Student: The target is a PRC-barrel domain-containing protein from Chitinophaga.

Target sequence: MSITETNRLEELSGSNFEIVDGQPDIRHWEVEDLQGHKLGKIDDLLFNPASRRVRYLVINLKGNRLGLTERKVLFPIGVAILHEKNDTVLLPEVTTIQISTLPFYEKGVIVTPETEQDIRNVFVSPDNHLSDGDFYNHDQFNQERFYGPRYPRDNRL

Starting binder: SFSFDDLRKGKPVIIIRGDIEYYQVFIPGTNRVILKTYNKKTKEWKRDEYIIPDLKFRLKGKPNQ

Tutor: Every structure and effect on binding here is predicted by a model rather than measured in a laboratory.

Student: Binder P53 touches target I77, A80 and L82, while binder F57 nestles among target L12, F17, I19, L45, F47 and V54. Is the P53->V, F57->G mutant better, worse or tied?

Tutor: Far worse in the prediction, with no reliable placement. Glycine probably leaves that hydrophobic pocket empty, though losing proline may contribute.

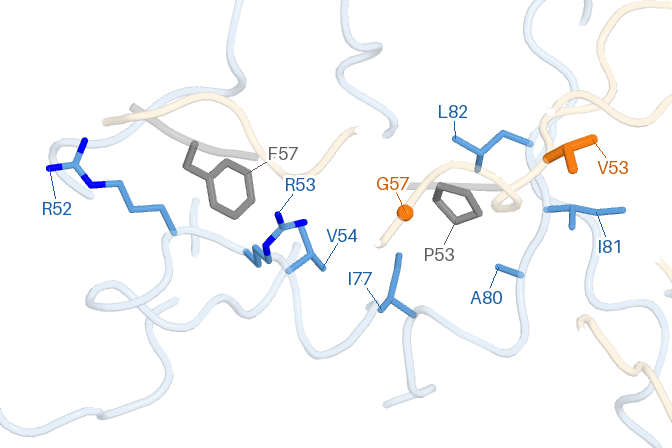
P53->V and F57->G overlaid on the parent pose, with old side chains gray, new ones orange and target residues, including V54 and L82, blue. Throughout, dashed lines are the polar contacts of just the one model drawn; the text goes by what most predictions agree on, which may be fewer bonds.

Student: Binder Q24 hydrogen-bonds to target Y147. Does Q24->D, with F57->N in the pocket, leave binding unchanged?

Tutor: No, predicted binding falls sharply, and the pose is uncertain. Polar asparagine likely suits the greasy pocket poorly, but its effect isn't isolated.

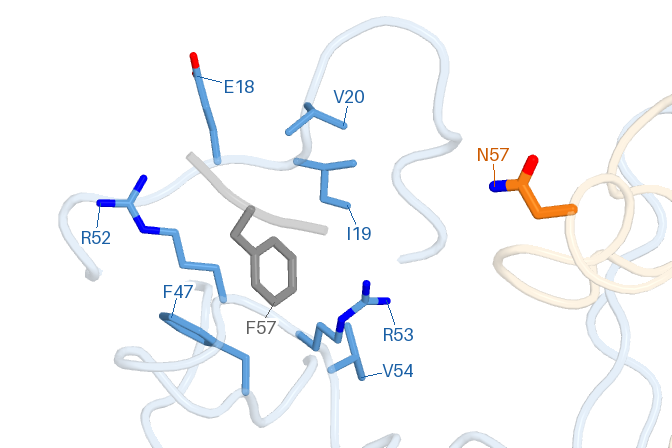
F57->N overlaid on the parent pose, near target I19, F47 and V54.

Student: Binder K56 contacts target V20 and Q23, and binder K60 meets target S15 through E18. Tell me if K56->I with K60->R compromises binding.

Tutor: No, predicted binding is about the same, and the parent sequence stays. R60 forms salt bridges with target E18 and D21, perhaps offsetting lost backbone bonds to N16 and V20.

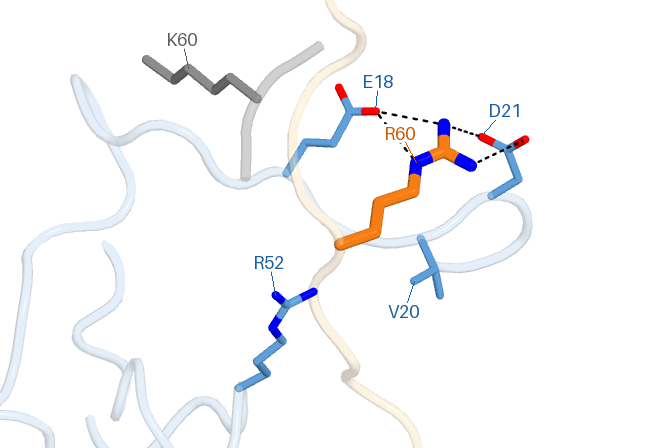
K60->R near target E18 and D21, with the old binder overlaid on the new pose.

Student: Binder L35 touches target L34, and binder L55 rests against target P24, I26 and V54. How does L35->F with L55->Q rank?

Tutor: Worse, with no dependable pose predicted. Glutamine may be too polar for that patch, or phenylalanine too bulky for its site.

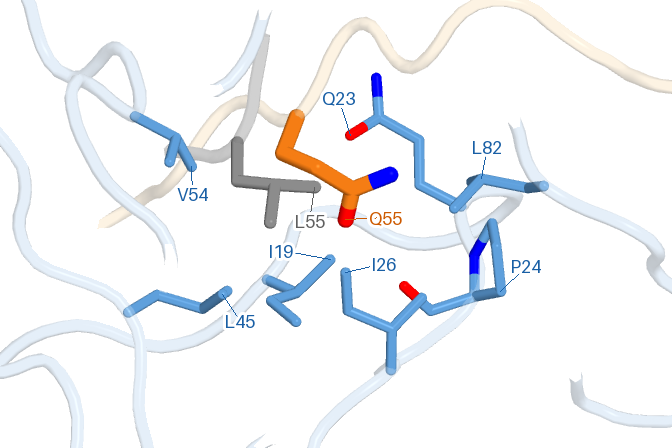
L55->Q near target P24, I26 and V54.

Student: On the binder's strands, I16 has no steady partner and V33 grazes target I81. Does I16->L with V33->A leave binding unchanged?

Tutor: No, modelled binding goes down and the placement is unclear. Contacts explain little; the binder's own packing may suffer.

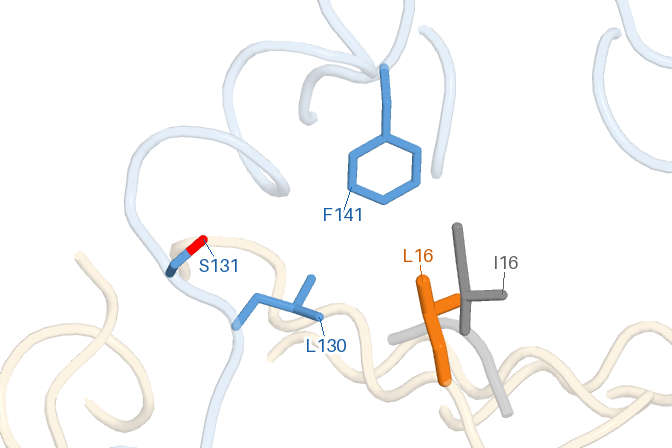
I16->L with target L130, S131 and F141.

Student: Binder K56 pairs its backbone with target V20. Does K56->W compromise binding?

Tutor: Yes, it is predicted to weaken, without a settled pose. Since isoleucine is tolerated alongside K60->R, tryptophan's bulk seems a likelier cause than the lost charge.

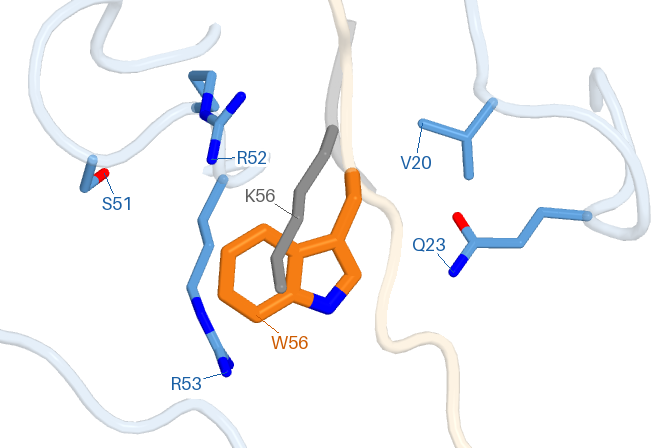
K56->W near target V20, Q23 and R53.

Student: Binder R58 forms salt bridges with target E18 and D21, while binder K62, in a loop, has no steady contact. How would you tag R58->K with K62->E?

Tutor: Far better by prediction, so this becomes the parent sequence. K58 keeps the E18 bridge, E62 pairs with target R52, and binder L55 gains a backbone bond to target V54 as the pose shifts. The new charge pair plausibly helps, but neither substitution is isolated.

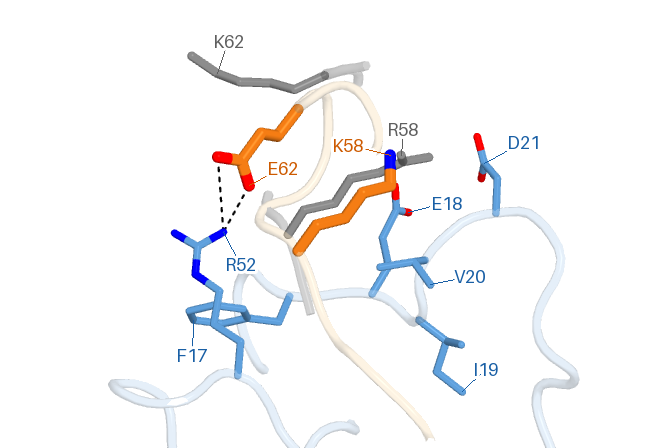
R58->K and K62->E near target E18, D21 and R52.

Student: Binder Y50 lies across target strand residues I81, L82, H83 and L90; binder K9 has no lasting contact. Does K9->E with Y50->S leave binding unchanged?

Tutor: No, computed binding drops steeply, and no trustworthy pose emerges. Serine probably cannot cover the ring's footprint, though the helix's charge reversal could also matter.

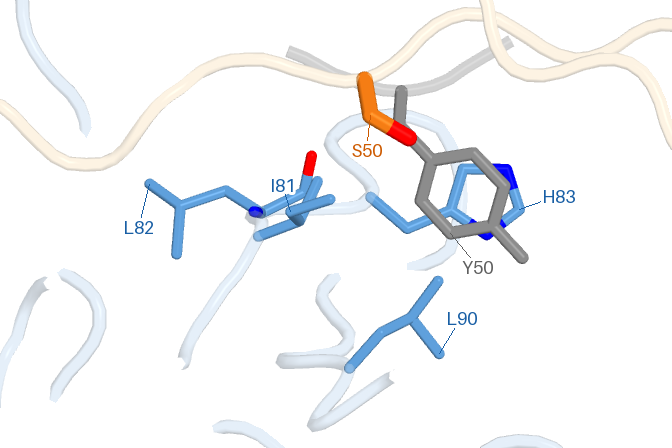
Y50->S near target I81, H83 and L90.

Student: Tell me if Y50->V alone, on that same surface, compromises binding.

Tutor: Yes, severely, in the prediction. Valine still touches target I81, L82 and H83 but misses L90, suggesting this position needs reach as well as hydrophobicity.

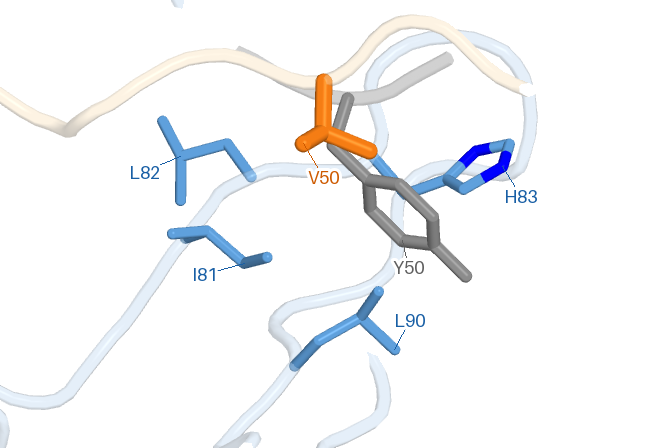
Y50->V near target I81, H83 and L90.

Student: Binder L55 now touches target Q23, P24, I26 and V54, beside the pocket holding binder F57. Is L55->F with F57->L better, worse or tied?

Tutor: Worse, as modelled. F55 gains target I19, I77 and L82 but loses P24, while L57 loses target L45 and R53. Leucine may underfill the pocket, or the new ring may displace the loop.

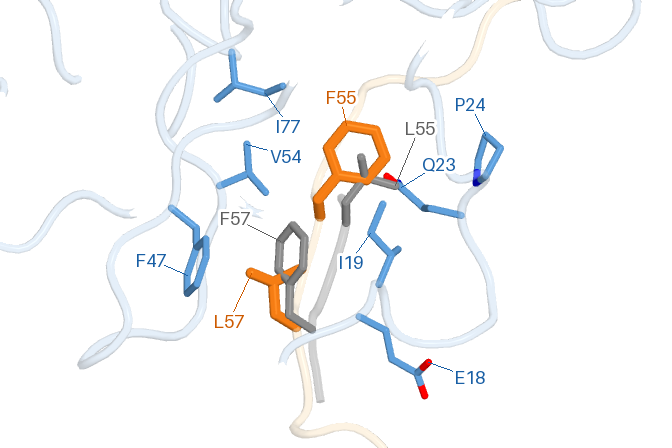
L55->F and F57->L near target I19, F47, V54 and I77.

Student: Binder T30 lacks a steady partner, and binder K58 pairs with target E18. Does T30->Y with K58->R leave binding unchanged?

Tutor: No, predicted binding falls a long way. Y30 only brushes target Y147 and R150, R58 regains target D21, and binder I51 loses its packing against target L82. These contacts don't explain so large a drop.

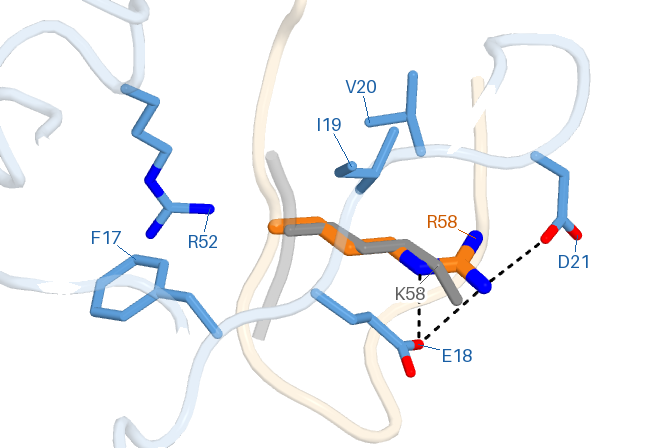
K58->R near target E18, V20 and D21.

Student: Does T30->M in that same loop, with L35->W beside target L34, compromise binding?

Tutor: Yes, heavily, according to the model, although W35 adds target I81, L90 and P92. The pose shifts, so bulk may be disruptive here, which would also fit the L35->F mutant. Neither is a lone substitution, however.

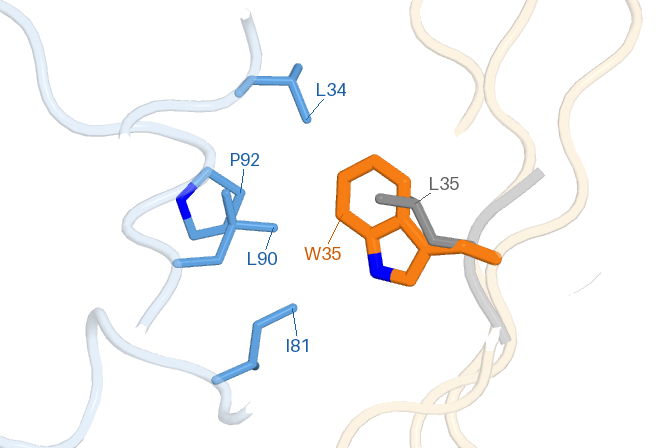
L35->W near target L34, I81, L90 and P92.

Student: Binder F26 sits on a strand without steady target contact. How does F26->L rank?

Tutor: Worse in the prediction. L26 reaches target Y147, but binder I15 and V33 lose target L34 and I81, respectively. The shifted pose may cost more than it gains.

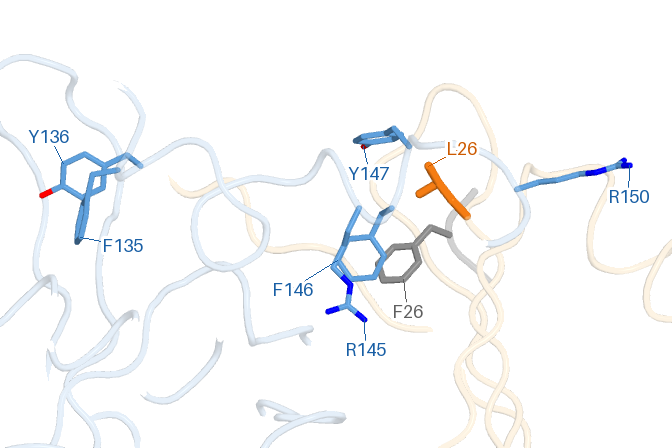
F26->L with target F146, Y147 and R150.

Student: Binder D54 makes a salt bridge with target R53 and a backbone bond to target Q23. Does D54->W leave binding unchanged?

Tutor: No, expected binding goes down. W54 keeps the backbone bond and meets target Q143 and Y147, which apparently cannot replace the charge pair.

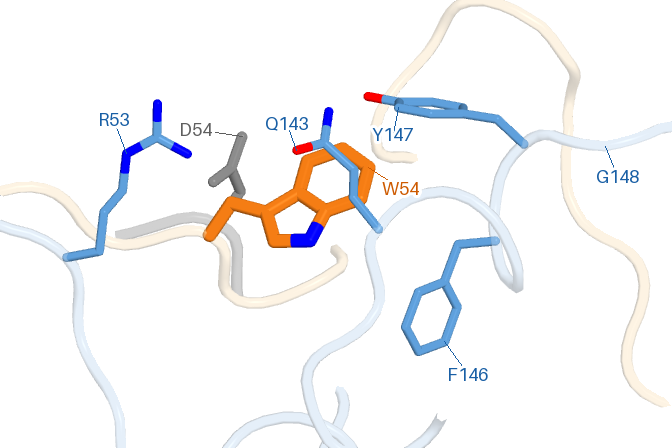
D54->W near target R53, Q143 and Y147.

Student: Binder N64 contacts target V20 and D21. Tell me if N64->W, with F57->D in the pocket, compromises binding.

Tutor: Yes, a large loss is predicted, with no convincing pose. Burying a charge among hydrophobic residues is the likely problem, though tryptophan may share the blame.

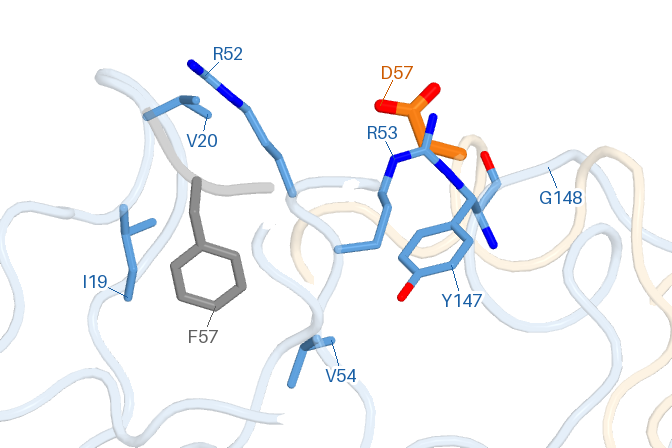
F57->D overlaid on the parent pose, near target I19, R52 and V54.

Student: Binder Q24 now touches target P92, while binder F26 has no steady partner. Is Q24->F with F26->P better, worse or tied?

Tutor: Better by prediction, and both enter the parent sequence. F24 lies against target L34, I81 and P92, a nonpolar patch that should suit a ring. P26 makes no lasting contact but might help by reshaping the strand.

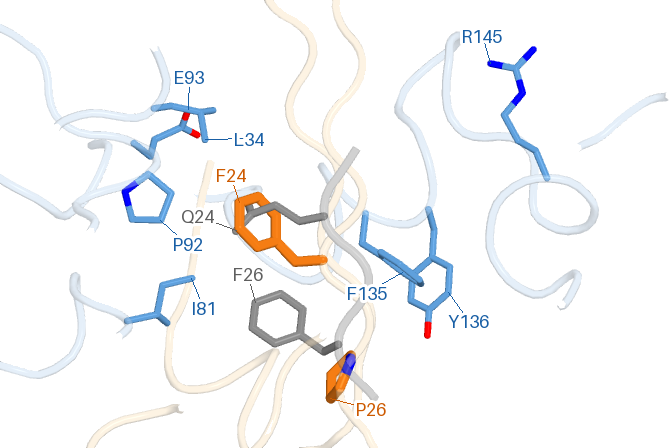
Q24->F and F26->P with target L34, I81, P92 and F135.

Student: Binder L59 leans on target N16 and F17. Does L59->Y leave binding unchanged?

Tutor: Yes, essentially unchanged in the model, so leucine stays. Tyrosine keeps both neighbours and adds target R52, while binder F4 loses target G78, possibly an even trade.

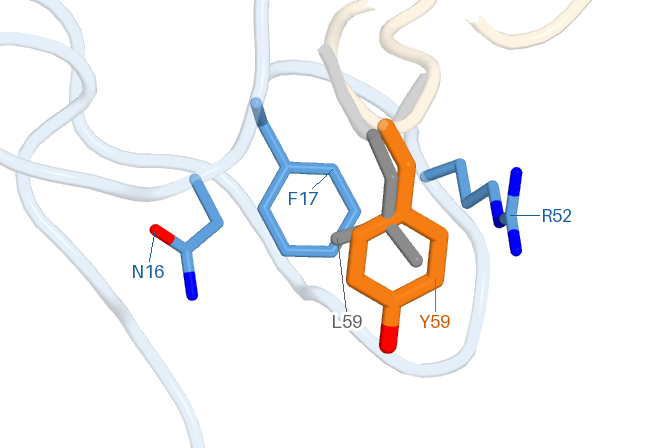
L59->Y near target N16, F17 and R52.

Student: F4, in the binder's helix, touches target G78. Does F4->I compromise binding?

Tutor: It doesn't; predicted binding strengthens, and the substitution is kept. I4 adds a backbone hydrogen bond to G78, binder F2 and P53 reach target I81, and binder F24 reaches target L90. The smaller side chain may let the helix settle closer.

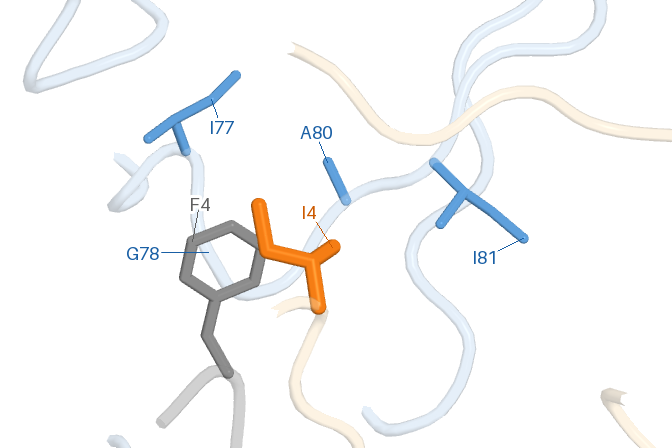
F4->I near target I77, G78 and I81.

Student: Which mutant is best overall?

Tutor: The one carrying F4->I, Q24->F, F26->P, R58->K and K62->E, which is predicted to bind far better than the start, with a confidently modelled interface.

Its sequence: SFSIDDLRKGKPVIIIRGDIEYYFVPIPGTNRVILKTYNKKTKEWKRDEYIIPDLKFKLKGEPNQ

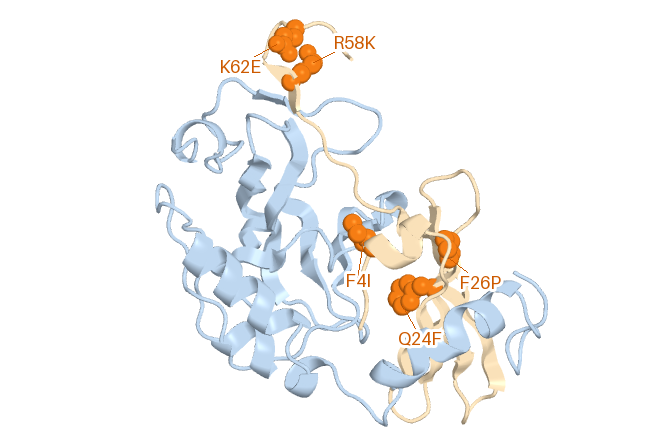
The whole final complex, target pale blue and binder pale orange, with side chains that differ from the start as orange spheres.

Student: What does this target want from a binder?

Tutor: The predictions favor aromatic rings on its hydrophobic surfaces: binder F57 in the pocket around target F17, L45 and F47, binder Y50 spanning target I81, H83 and L90, and binder F24, accompanied by P26, against target L34 and P92. They favor aliphatic side chains at binder I4 and L55, whose backbones bond to target G78 and V54. They also favor complementary charges, with binder D54, K58 and E62 facing target R53, E18 and R52, respectively.

They disfavor small or polar replacements at binder positions 50 and 57, tryptophan at 54 or 56, and probably large rings at 35, although several of these lessons rest on paired substitutions. Extra bulk that touches more of the target often still lowers predicted binding.